# Shaping a minibinder against a Tpa1-like proline 4-hydroxylase

Target sequence: MQNRTEIIDGKEIHIIDGAFSEDEVEVFYDYVNSLSFRKKEKSLSYDEFPIFSTDFIPDTFETDTFIGKKLREVFNQTYSEGIDYQLNRCYINLCSYGDVEYPHFDCDPEQSDLTVLYYVNKTWNYKYGGETIFYENQQSRLAVLPTPGRVVIFPGNIEHMGTIPTRICKLSRFSLAMKFKKKK

Starting binder sequence: SREFRRAVAELARIVDEAASRSGAGPLTVEEFLRLARRFARERSGLSPDFLGRVARFVANSYFYPGL

This is the structural model for those sequences.
Amino acid sequence: MQNRTEIIDGKEIHIIDGAFSEDEVEVFYDYVNSLSFRKKEKSLSYDEFPIFSTDFIPDTFETDTFIGKKLREVFNQTYSEGIDYQLNRCYINLCSYGDVEYPHFDCDPEQSDLTVLYYVNKTWNYKYGGETIFYENQQSRLAVLPTPGRVVIFPGNIEHMGTIPTRICKLSRFSLAMKFKKKK
Amino acid sequence: SREFRRAVAELARIVDEAASRSGAGPLTVEEFLRLARRFARERSGLSPDFLGRVARFVANSYFYPGL
């Protein structure tokens, strides 16, 4: 397992590869690819162009599934105070060429929320794009490819956007998001 | 189909028995896949496509219960 840390907007973004085996990535991908999705997810409340998504019950996902247990472990290994965070929301976004995404924040500037992204696809060609872009002062500063089984962990108050794959990509782009809030 | 449901039930039973035998908790993905490959080898008269679908269905139920 390799953890690379980037500093954007004075905040740490952790990029973690090798936390999951090829078999583990494939088994979860097959499960996700069998799910039904609804066109309901909005990054902004006034967004006219929602993307397909499906939600999991946070407690069930985190405690009863192989993937959720291991993602919680990775989160706790990255943040020593991980035990002080509660999983508030957990869902998968499905996007493909023709969809729309916008730069956004996951929480207010004063909040300490943490977001875990897991890239679900079992294959991905870099020419498809689909990078998650992180911003500072409306400038794109970091692009992270959705490499199969990669985990990205970042503060919710960093502006970011999951980008849409290009026309040559015939795959759906699946990403799992886990939103953690600090316990009171 | 009846054949599919029967194969699913049989593999699910094998997996549950293996998990129970040690009392060590749920199987790993590696252990599951080892059982699924053995299951498929013992039924070489059935198409690989059919056996693959059976294995995927059982894996989905086993690793992602209640989702």

The target is the Rps23 Pro-64 3,4-dihydroxylase Tpa1-like proline 4-hydroxylase from Bacteroidota, and the binder is a 67-residue minibinder. The site joins two stretches of the target. One is helical and carries Asp23, Glu24, Val27, Phe28, Asp30, Tyr31 and Ser34. The other runs from Asp55 to Ile67 through strand, loop and helix.

Nothing here is measured in an experiment: all structures and binding effects are computed predictions. Each variant is compared with the parent, meaning the best design so far. The first parent is the starting binder, which cannot be placed on the target with confidence.

## Helix 3 and the C-terminal loop

How is N60W+L67W expected to bind relative to the parent? Binding is likely impaired, so the parent stays. The swaps put bulky tryptophans in helix 3 and at the binder's last position. Neither design settles into a reliable pose, so contacts cannot explain the result, and neither swap can be blamed alone.

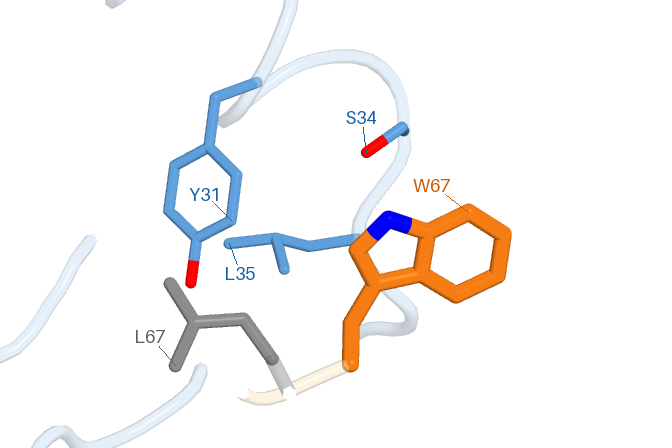
L67W near target Tyr31, Ser34 and Leu35, with the old binder laid onto the new pose, the old side chain gray, the new one orange and target residues blue. These views use one predicted model apiece and draw its polar contacts as dashes; the text goes by what most predictions agree on, which may be fewer bonds.

Does the binder bind the target better with R56A? Yes, it is predicted to bind far better, and this variant becomes the parent. The complex now has a credible pose, although Ala56 in helix 3 makes no lasting contact with the target. Perhaps the long arginine hinders docking in this particular sequence context, but that is only an inference.

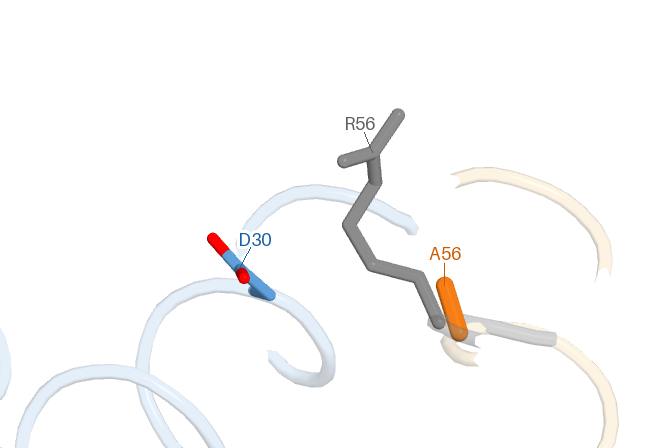
R56A beside target Asp30.

Is G66N affinity-enhancing, affinity-reducing or neutral? It is predicted to be strongly affinity-reducing. Gly66 in the binder's terminal loop only grazes target Ile57 and Thr60, yet with asparagine the binder loses its defined placement. Glycine allows tight turns and close approaches that other residues resist, and the loop may need that freedom.

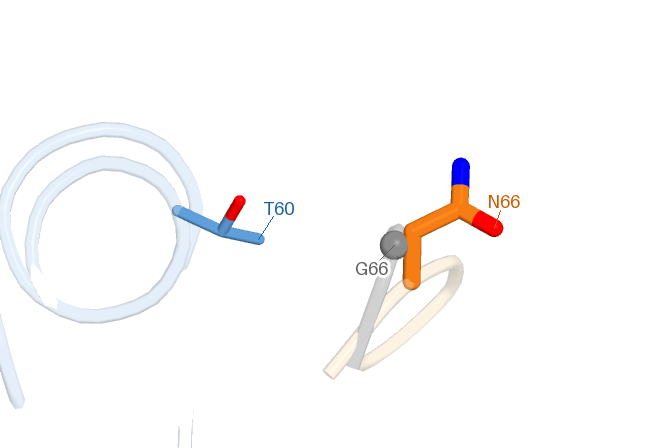
G66N beside target Thr60.

Is complex formation favoured or disfavoured by Y64G? It is heavily disfavoured in the prediction. The binder's Tyr64, in the same loop, rests against target Phe28, Tyr31, Thr65 and Phe66, while the glycine variant has no dependable pose. Removing the ring probably leaves this largely aromatic patch uncovered and loosens the loop as well.

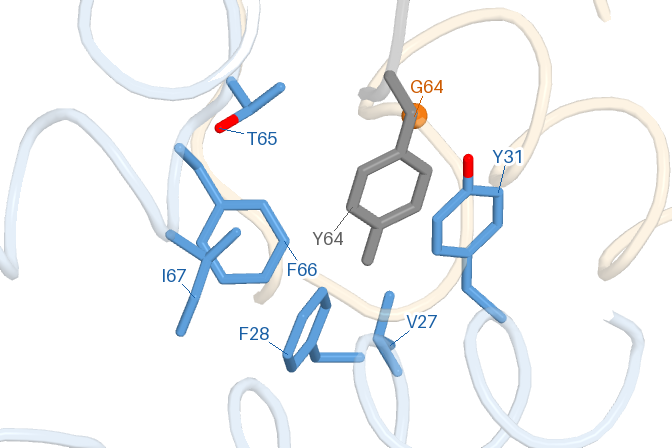
Y64G among target Val27, Phe28, Tyr31, Thr65, Phe66 and Ile67, with the variant laid onto the earlier design's pose.

True or false: Y64F makes the binder weaker? False, it is predicted to become much stronger, and the swap is carried forward. Phe64 keeps the tyrosine's partners and adds target Val27. Elsewhere, binder Leu33 loses its contact with target Val27, and binder Pro65 parts from target Asp64.

The two side chains differ only by a hydroxyl. Burying a polar group is costly unless it finds a good hydrogen-bond partner, so this greasy patch plausibly prefers the bare ring.

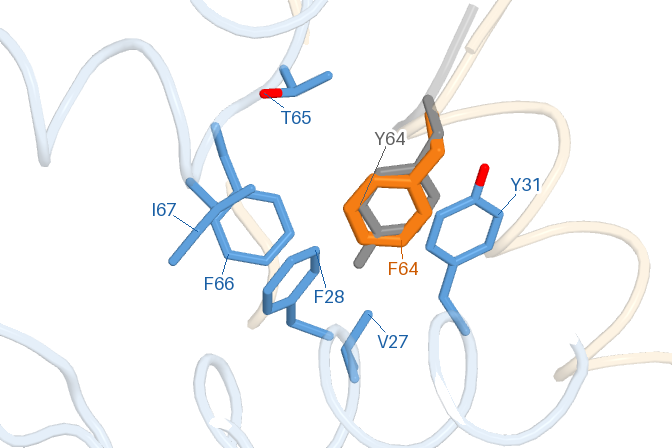
Y64F among target Val27, Phe28, Tyr31, Thr65, Phe66 and Ile67.

## Along the three helices

Would S20A be a gain or a loss for binding? Neither, by prediction, and the parent is kept. Alanine generally suits a helix better than serine does, but neither residue engages the target steadily from this spot in helix 1.

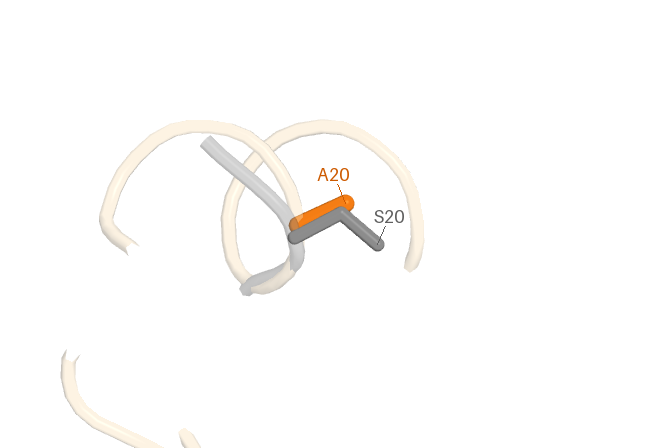
S20A, with no target residue close enough to draw.

What should we expect of R38E relative to the parent? Binding is likely comparable, and the swap is not kept. Reversing a charge is a drastic chemical change, but neither arginine nor glutamate at this helix 2 position holds a target contact, which may be why it matters so little.

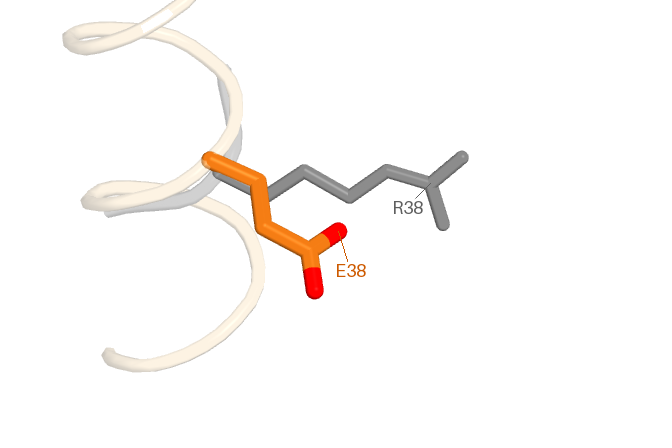
R38E, with no target residue in drawing range.

Does E30L+F63L make the binder bind better? No, predicted binding is far worse. Glu30 in helix 2 hydrogen-bonds to target Ser21 while sitting near the like charges of target Asp23 and Glu24. Leucine removes that repulsion, but it also loses the bond and merely brushes Asp23.

In helix 3, Leu63 still meets target Phe66, as Phe63 does, and binder Pro65 regains target Asp64. The missing hydrogen bond or the missing aromatic ring could be responsible; this variant cannot separate them.

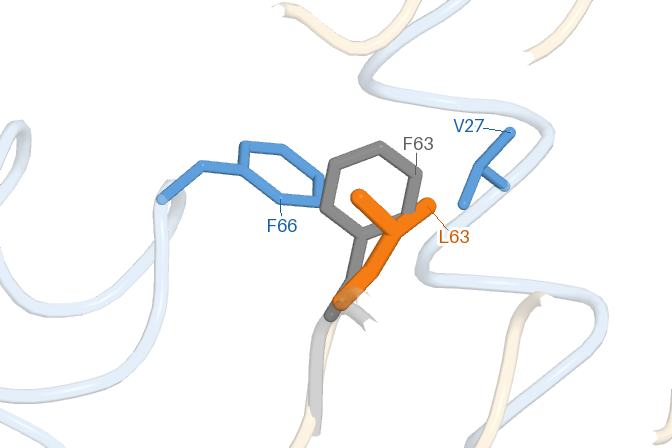
F63L beside target Val27 and Phe66.

How would you classify A56R+F57S: affinity-enhancing, affinity-reducing or neutral? It is computed to be affinity-enhancing, and both swaps pass into the new parent. The restored Arg56 lies against target Asp30, where alanine has no steady partner, and their opposite charges should suit each other. Binder position 57 has no stable target contact as either phenylalanine or serine.

Recall that removing this same arginine greatly helps the starting design. It now returns alongside Ser57 and Phe64, so its value may depend on its surroundings. Neither swap in this pair can take the credit alone.

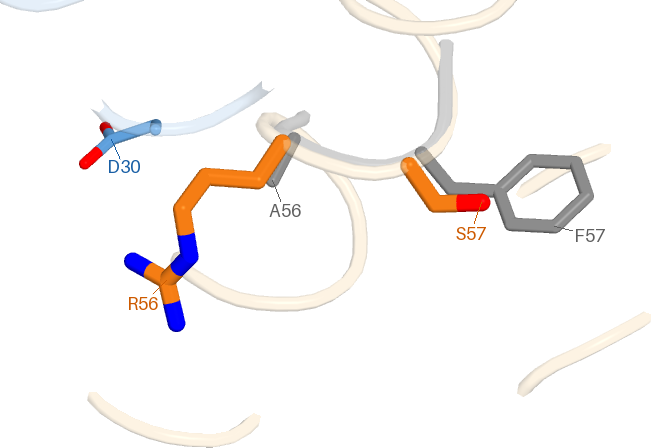
A56R+F57S near target Asp30.

## The binder's C-terminus

Does L67Q favour or disfavour the complex? Neither: predicted formation is about the same, and Leu67 stays. The leucine nestles against target Tyr31, Phe56, Thr60, Phe61 and Thr65. Glutamine keeps the packing with Phe56 and Phe61, and hydrogen-bonds to target Thr60 and the backbone of target Ile57. The new polar bonds seem to offset the lost packing.

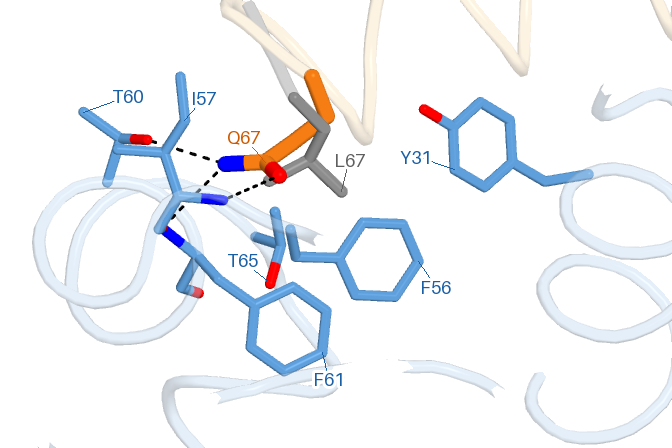
L67Q among target Tyr31, Phe56, Ile57, Thr60, Phe61 and Thr65.

## The helical body and its connecting loop

Is it true that V29I weakens binding? True, it is predicted to be weaker. Val29 in helix 2 fits against target Asp23, Glu24, Val27 and Phe66, and isoleucine touches the same residues. The contacts therefore do not explain the loss, though the extra carbon may crowd an already snug fit.

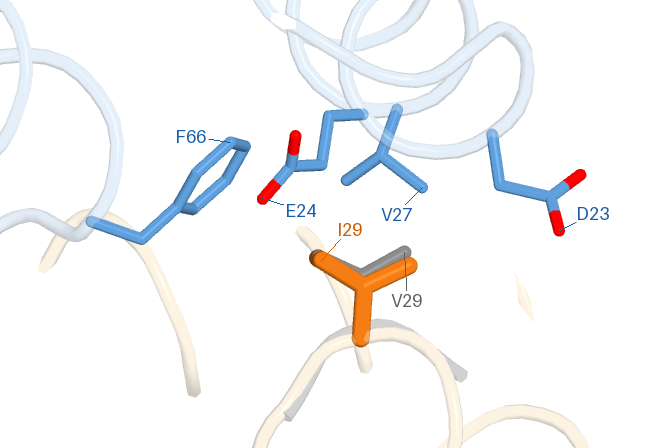
V29I beside target Asp23, Glu24, Val27 and Phe66.

Would binding gain or lose from D16R? Neither is expected, so the parent stands. This charge reversal lies in helix 1, where neither the aspartate nor the longer arginine finds a persistent partner on the target.

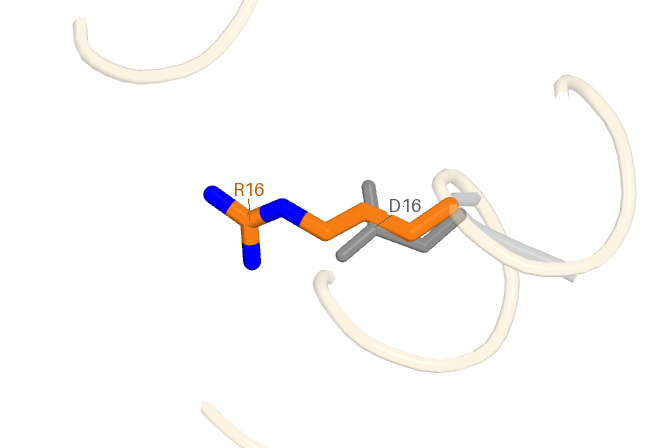
D16R, with no target residue near enough to show.

How is F63W likely to compare with the parent? Binding is likely impaired, and severely. The binder's Phe63 leans on target Phe66, and tryptophan keeps that contact while also reaching target Val27. Touching more does not guarantee fitting better: the larger ring may disturb the packing of binder Val29 and Phe64, which share both of those target residues.

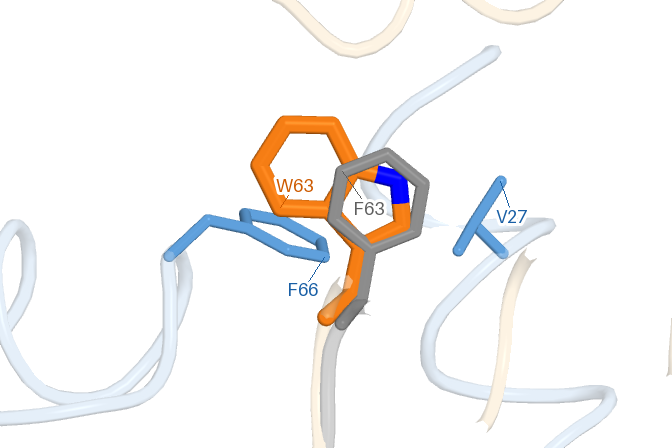
F63W beside target Val27 and Phe66.

Is binding any better with G23S? No, it is modelled as about the same, and the glycine stays. Neither residue makes a steady target contact from the loop after helix 1. Unlike the binder's Gly66, this glycine lies away from the interface, and its position appears to tolerate a small side chain.

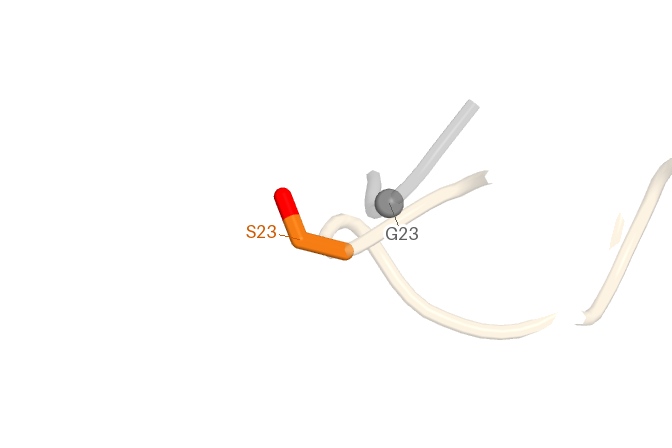
G23S, with no target residue close enough to appear.

## Opposite target Asp30

Does R56Y count as affinity-enhancing, affinity-reducing or neutral? The prediction is affinity-reducing, so arginine remains. Tyrosine still lies against target Asp30, and it adds hydrogen bonds to that residue's backbone and to target Ser34. It gives up the positive charge beside the aspartate, however, and the new bonds may not repay that loss.

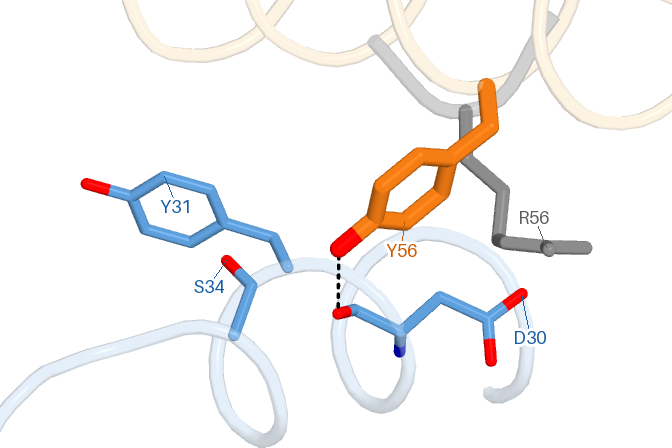
R56Y near target Asp30, Tyr31 and Ser34.

## The whole interface

The best design overall differs from the start by F57S+Y64F, since position 56 has returned to arginine. It has a confidently modelled interface and is predicted to bind far better than the start.

Final binder sequence: SREFRRAVAELARIVDEAASRSGAGPLTVEEFLRLARRFARERSGLSPDFLGRVARSVANSYFFPGL

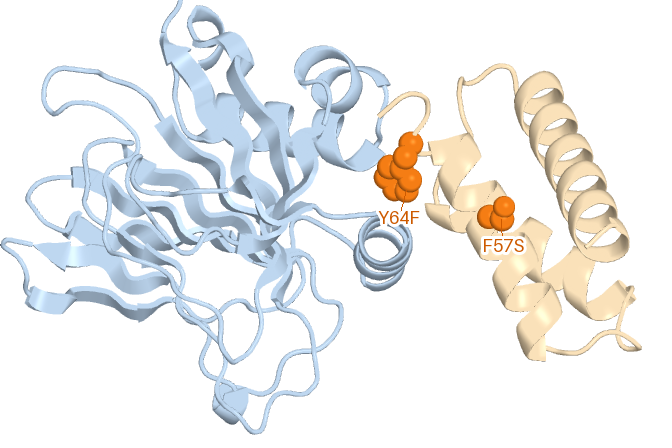
The final complex, with the target pale blue, the binder pale orange and the side chains that differ from the start as orange spheres.

What does this target want from a binder? The predictions favour a plain aromatic ring at binder position 64, set among target Val27, Phe28, Tyr31, Thr65 and Phe66. Around it, they favour closely sized hydrophobic residues: valine over isoleucine at 29, and phenylalanine over tryptophan at 63. Binder Leu33 and Asn60 extend the interface to target Asp23 and Tyr31 respectively, though neither is varied alone.

With Ser57 and Phe64 in the binder, the predictions prefer arginine to tyrosine at 56, opposite target Asp30. Binder position 67 accepts either leucine's packing or glutamine's mix of packing and hydrogen bonds, while single swaps at 16, 20, 23 and 38 change little. The predictions argue against stripping the ring from 64, replacing Gly66 with asparagine, enlarging 29 or 63, and the pairs E30L+F63L and N60W+L67W in the parents where they are tried.